# Shaping a minibinder for ribosomal protein uL13

The target is uL13, a protein of the large ribosomal subunit. The binding site spans helices, strands and loops, with hydrophobic patches set among lysines and arginines.

Target sequence: MSTYTPKAGDVTRTWHVIDATDVVLGRLAVQAANLLRGKHKPTFAPHVDGGDFVVIINAEKVAISGNKREGKFLYHHSGHPGGLKSRSVGEVLDKNPDRLVEKAIVGMLPKNKLGRAISSKLKVYAGPNHPHAAQQPVPFEIKQVAQ

The binder has 76 residues and forms two helices joined by an acidic loop.

Starting sequence: DDALLELALEFLEATEEVTENYREFRERRRRRRRDDDDDDDDDDDAEFDEDIMGLIVEEFRDEARELMREALREQQ

Here is the predicted structure of the unmutated complex.
Amino acid sequence: MSTYTPKAGDVTRTWHVIDATDVVLGRLAVQAANLLRGKHKPTFAPHVDGGDFVVIINAEKVAISGNKREGKFLYHHSGHPGGLKSRSVGEVLDKNPDRLVEKAIVGMLPKNKLGRAISSKLKVYAGPNHPHAAQQPVPFEIKQVAQ
Amino acid sequence: DDALLELALEFLEATEEVTENYREFRERRRRRRRDDDDDDDDDDDAEFDEDIMGLIVEEFRDEARELMREALREQQ
Repeated sequence: MSTYTPKAGDVTRTWHVIDATDVVLGRLAVQAANLLRGKHKPTFAPHVDGGDFVVIINAEKVAISGNKREGKFLYHHSGHPGGLKSRSVGEVLDKNPDRLVEKAIVGMLPKNKLGRAISSKLKVYAGPNHPHAAQQPVPFEIKQVAQ
Repeated sequence: DDALLELALEFLEATEEVTENYREFRERRRRRRRDDDDDDDDDDDAEFDEDIMGLIVEEFRDEARELMREALREQQ
């Protein structure tokens, strides 16, 4: 059997599915980014997109540390006069939890052409269902610090 | 334990990345306002995205703090 140096398109990729239920957002994002980049593989190279596909389900059930949902507000300036505005953490979680999870994960990826290619392998779903059964994604369990 | 400390340091690094993303996003929005561009009806998605990025920074900071606190407790 001869050794062959594969082209980028020859990289073997696995599909992973991660259930976000009760997983703290930061933990979810770090682990998903590692899988996307391929840091778990012995062949990892930082300039090569050798990572896997990651499907996140139940993003609506992601855990936020502490009691931020009820008592934490986020502040931004609007374009309007007098315009400091606020939004509760609960509103963010209720409106678009899949976007929250997606941005947390993508924010850990390189901000270049490689990073954009890596991010295309991420699929985030608010609910429990996803359309990727044909790819046979393998469940990935995120280890959390002792409870 | 060293495993908890290593994880906490990983989160500190990640927090720097997401904080930089947040700062760059806010700076881009501030420049748009300062260029006297008439965007009276601001893109609500951009306001929401800024709030999302702020929450991400808060969560990463809190997780790093919790992991560091836990690591120090195990040293006792």

Every structure and outcome here comes from computation, and none from laboratory measurement. Each variant is compared with the baseline, the best design up to that point, and all substitutions are in the binder.

## 1. What does methionine do at position 56?

I56M replaces a second-helix isoleucine that rests against target L100, K103 and A104. The calculation disfavors it, so I56 stays. Of those partners, methionine keeps only A104, suggesting that the branched isoleucine fits this spot better than a long, flexible chain.

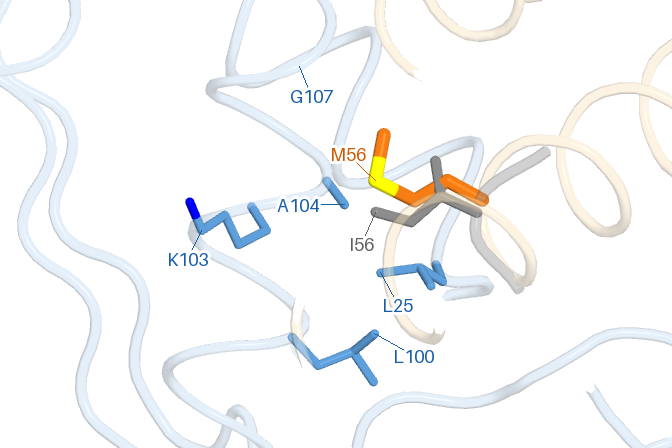
I56M near target L100, K103 and A104, with the old side chain in gray, the new one in orange and target residues in blue. Each close-up shows one of several predicted models, with close polar atoms joined by dashes; the text goes by what most predictions agree on, which may be fewer bonds.

## 2. Does the length of a loop acid matter?

D42E lengthens an aspartate that hydrogen-bonds to the backbone of target G79. Predicted binding is about the same, and the baseline stands. The glutamate finds no lasting partner, while binder E10 gains a hydrogen bond to target N34. The loop bond may be dispensable, or its loss offset.

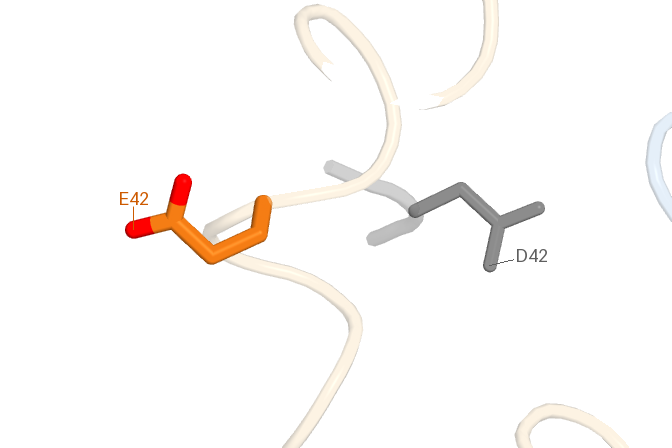
D42E, with the old binder laid onto the new pose and no target residue close enough to draw.

## 3. What comes of reworking the first helix?

The variant is E10Q+F11L+N21E+R28E. Beforehand, binder E10 touches target V30, binder F11 covers target G26, R27 and V30, and binder N21 hydrogen-bonds to target G107 and K111. Binder R28 has no regular partner.

This is a better predicted binder and becomes the baseline. The glutamine adds a hydrogen bond to target N34, the leucine keeps G26 and V30, and binder L7 now reaches target R27 and V30. Neither new glutamate makes much contact. A smaller residue at 11 may let the helix settle, but no substitution can be credited alone.

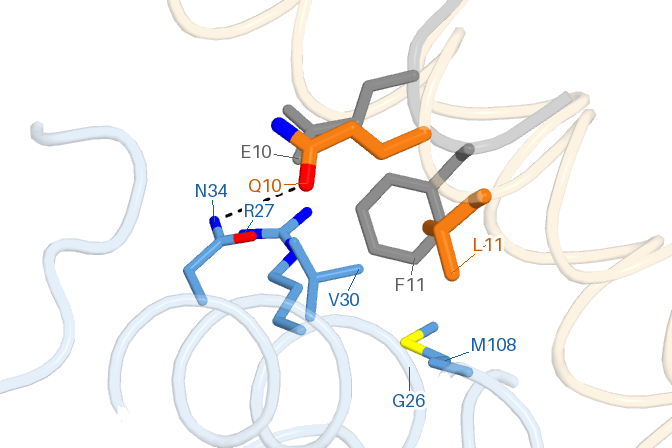
F11L and E10Q beside target G26, R27, V30 and N34.

## 4. How does leucine compare with valine at 18?

V18L enlarges a first-helix residue lying against target G107. The calculation hardly distinguishes the two, and valine is retained. Leucine meets the same glycine and nothing more, so its extra carbon appears to go unused.

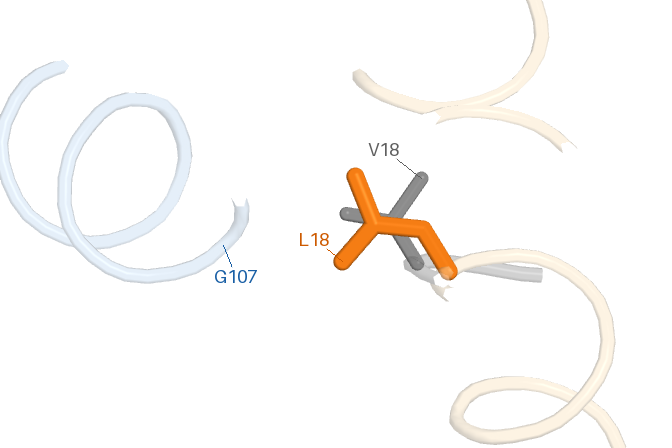
V18L next to target G107.

## 5. Does it matter which acid sits at 45?

D45E alters a residue early in the second helix that has no persistent contact with uL13. The result is a tie in silico, leaving the baseline alone. Glutamate is equally unengaged and carries the same charge, which probably explains the indifference.

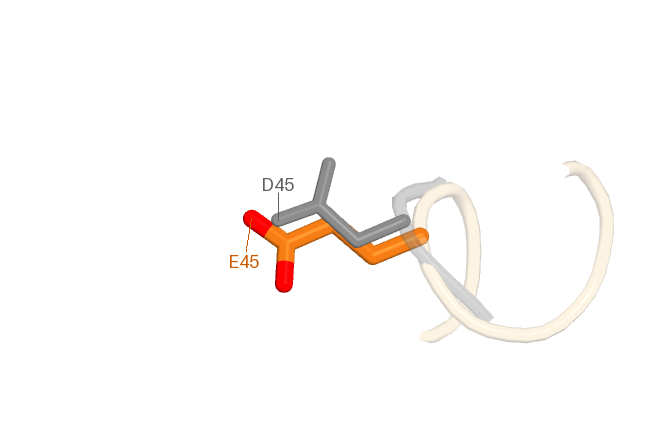
D45E, with no target residue near enough to be shown.

## 6. What if arginine 26 becomes methionine?

R26M removes a first-helix charge that has no stable partner on the target. The variant is expected to be a weaker binder and is dropped. Methionine finds no partner either, and binder Q10 loses its hydrogen bond to target N34. The local contacts do not explain this result.

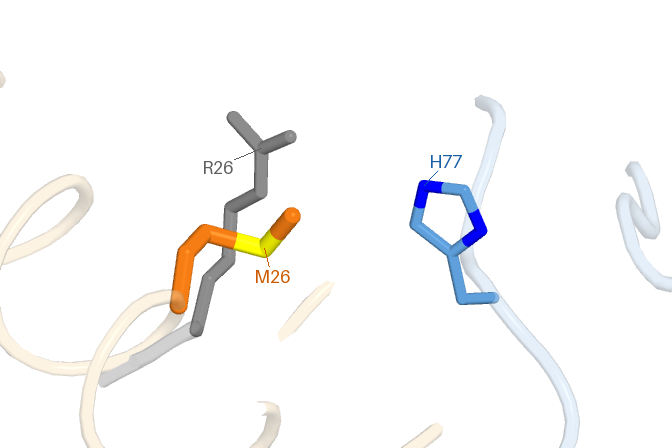
R26M near target H77.

## 7. How does leucine fare at position 48?

F48L replaces a second-helix ring that lies against target R87, V92, K95 and N96. It outperforms the baseline in silico and is carried forward. Leucine keeps target R87 and N96, gives up V92 and K95, and picks up R99. It may sit more comfortably among these long polar side chains, though the contacts alone show no clear advantage.

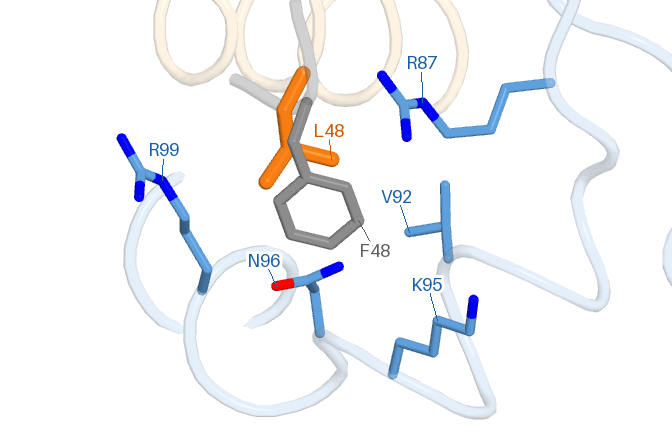
F48L among target R87, V92, K95, N96 and R99.

## 8. What happens when valine replaces glutamate 63?

E63V changes a second-helix glutamate that touches target V24 and G26 and hydrogen-bonds to the backbone of G26 and R27. The calculation favors the substitution, which joins the baseline.

Valine simply rests on target G26. Elsewhere, binder E17 gains a salt bridge to target K111 and binder L55 reaches target I64, while some other packing is lost. Holding a carboxylate against the target means stripping away its water, a cost the old hydrogen bonds may not have repaid.

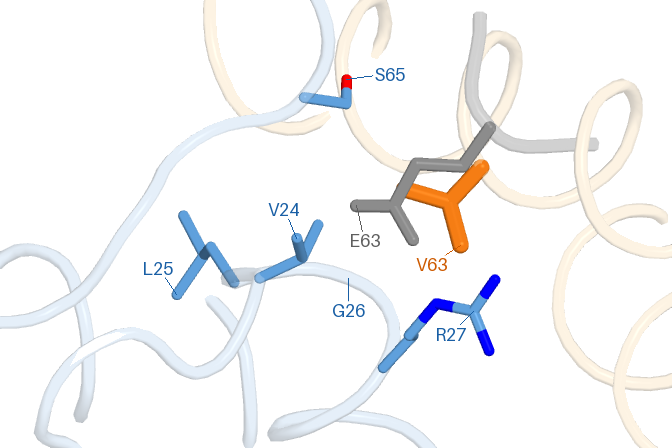
E63V beside target V24, L25, G26 and R27.

## 9. What is the effect of R29A+E58I+E59D+L67A?

Binder R29 hydrogen-bonds to the backbone of target H77, binder E58 pairs with target K72, and binder L67 grazes target R27. Binder E59 hydrogen-bonds to target L25, G26 and S65, touches I64 and forms a salt bridge with K68.

The variant is a far poorer predicted binder and is discarded. Both alanines are out of contact, and isoleucine cannot form the salt bridge. Aspartate keeps backbone bonds to target G26 and S65 but loses I64 and K68. Its shorter reach plausibly contributes, although the losses cannot be separated.

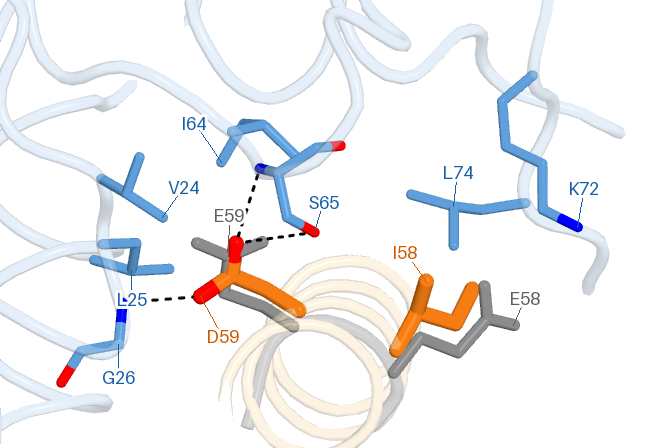
E59D and E58I with target L25, G26, I64, S65, K72 and L74.

## 10. How does the second helix take E47H+D51S+I56V+E59D?

Binder E47 and D51 both hydrogen-bond to target H76, and the aspartate also pairs with target R87. Binder I56 touches target K103 and A104, while binder E59 holds its network around target S65.

The calculation strongly disfavors this set, so the baseline is unchanged. Histidine disengages, serine only brushes target V92, valine keeps just A104, and aspartate again misses K68. Shortening several side chains along one face probably leaves too much of the site out of reach.

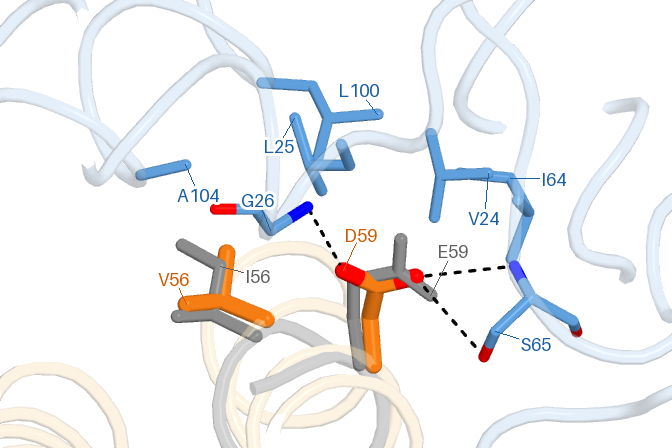
E59D and I56V with target L25, G26, S65, L100 and A104.

## 11. What follows from D44E+F60L+D62G+E70Q?

In the second helix, F60 nestles among target A29, A104 and M108. Binder D62 and E70 form salt bridges with target K68 and R27 respectively, and binder D44 skims target R87.

Binding is predicted to be much weaker, and none of these is kept. Both salt bridges vanish, leucine reaches only target M108, and position 44 remains marginal. Lost charge pairing, an underfilled hydrophobic patch and glycine's tendency to loosen helices could all play a part.

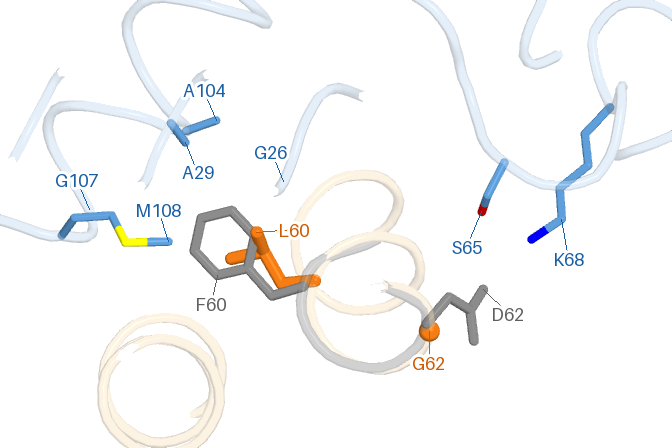
F60L and D62G with target A29, K68, A104 and M108.

## 12. Where does L7A+R33K+D49V+D51S lead?

Binder L7 lies against target V30 and Q31, and binder R33 meets target S78 and G79. Binder D49 and D51 pair with target R99 and R87 respectively.

The variant underperforms in silico and is set aside. Alanine and valine make only glancing contact, lysine leaves the target loop, and serine retains only target L74. A new salt bridge from binder E21 to target K103 apparently cannot compensate. Removing two acids that face arginines is a likely cost, though it is not tested alone.

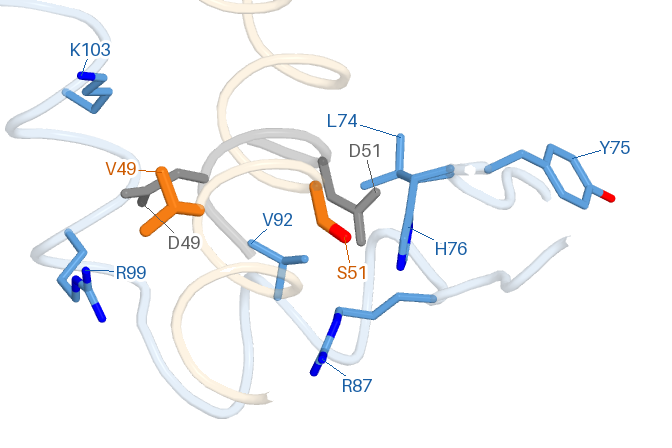
D51S and D49V near target L74, H76, R87, R99 and K103.

## 13. What does proline do at position 48?

L48P replaces the leucine that now touches target R87 and N96. The outcome is a poorer predicted binder, so leucine remains. Proline scarcely reaches target N96, and neighboring binder E47 loses its hold on target H76. Lacking a backbone amide hydrogen, proline may distort this part of the helix as well as offering less surface.

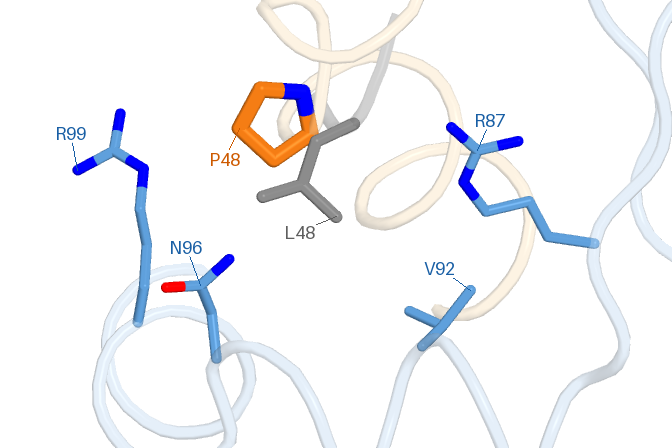
L48P near target R87, V92, N96 and R99.

## 14. How does R33Y+L48Y+L55V+E58I compare?

Binder R33 contacts target S78 and G79, binder L48 meets target R87 and N96, and binder E58 pairs with target K72. Binder L55 sits among target I64, L74, V89 and L100.

The calculation puts this variant roughly level with the baseline, which is retained. Tyrosine 48 adds target V92 and K95 and hydrogen-bonds to the target backbone, while tyrosine 33 stays against the loop. Valine loses target I64 and L100 but gains V92, and isoleucine trades a salt bridge for packing. Gains and losses may cancel.

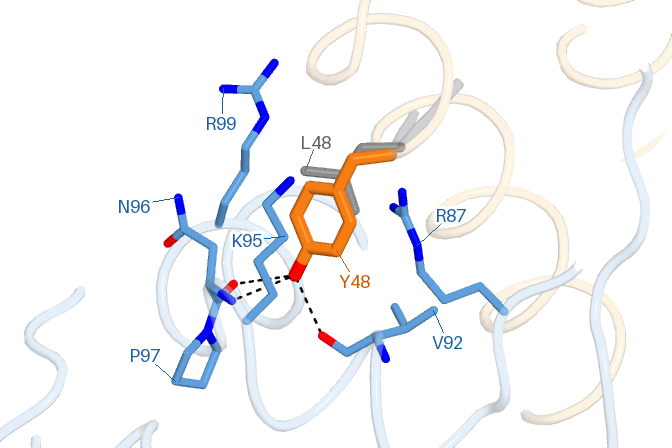
L48Y among target R87, V92, K95 and N96.

## 15. What changes with serine at 47?

E47S shortens a second-helix glutamate that hydrogen-bonds to target H76. Expected binding barely moves, and the substitution is not adopted. Serine still touches that histidine and hydrogen-bonds to target R87 instead, so one polar contact seems to stand in for another.

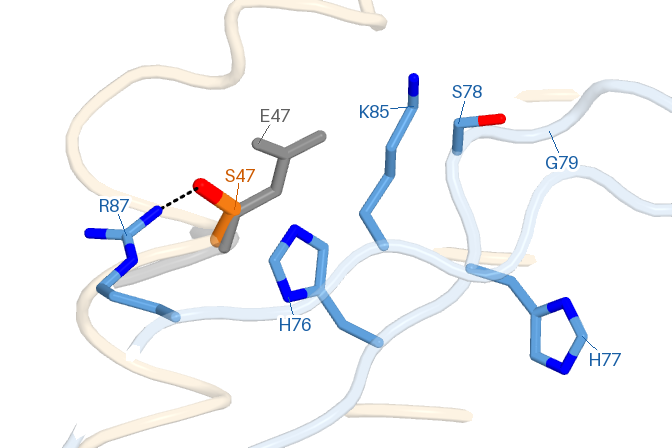
E47S beside target H76 and R87.

## 16. And histidine at position 33?

R33H replaces the first-helix arginine that hydrogen-bonds to the backbone of target S78 and leans on G79. The two are about equal in silico, so arginine stays. Histidine keeps only target G79, which suggests that the hydrogen bond adds little.

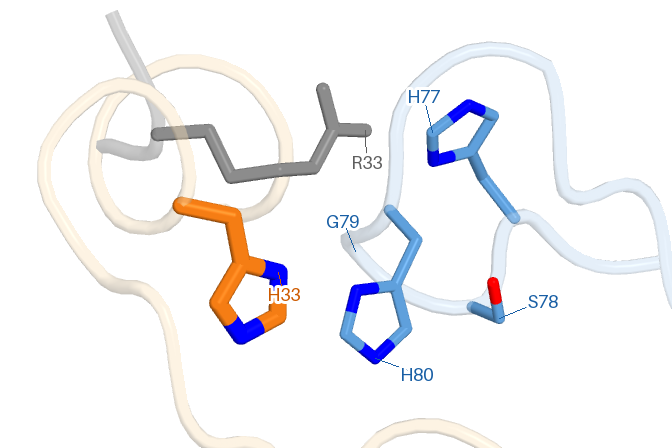
R33H beside target H77, S78, G79 and H80.

## What uL13 wants from a binder

The best design is variant 8, carrying E10Q+F11L+N21E+R28E+F48L+E63V. It is a far better predicted binder than the starting design, and its interface is modelled with confidence.

Final sequence: DDALLELALQLLEATEEVTEEYREFREERRRRRRDDDDDDDDDDDAELDEDIMGLIVEEFRDVARELMREALREQQ

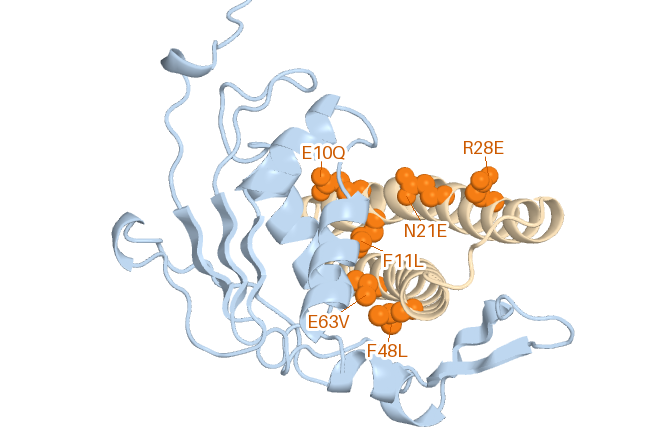
The final complex, with the target in pale blue, the binder in pale orange and side chains that differ from the start as orange spheres.

The predictions favor a second helix with a hydrophobic center. Binder I52, L55, I56 and F60 cover the surface around target L74, L100, A104 and M108, with isoleucine preferred to methionine at 56. At either end, leucine is favored over phenylalanine or proline at binder position 48, and valine over glutamate at 63.

Around that center, the favored designs keep acids opposite the target's basic residues: binder D49, D51, E59, D62 and E70. Glutamate at 59 reaches both the target backbone and K68, whereas aspartate misses the lysine. The evidence for these acids, and for the ring at 60, comes from combined substitutions, so their individual worth is uncertain.

On the binder's first helix, L7, Q10 and L11 supply aliphatic packing and an amide hydrogen bond around target V30 and N34. Binder positions 18, 33, 42, 45 and 47 tolerate the single substitutions tried. The predictions argue against proline at 48, methionine at 26 or 56, and shortening or neutralizing several interface side chains together.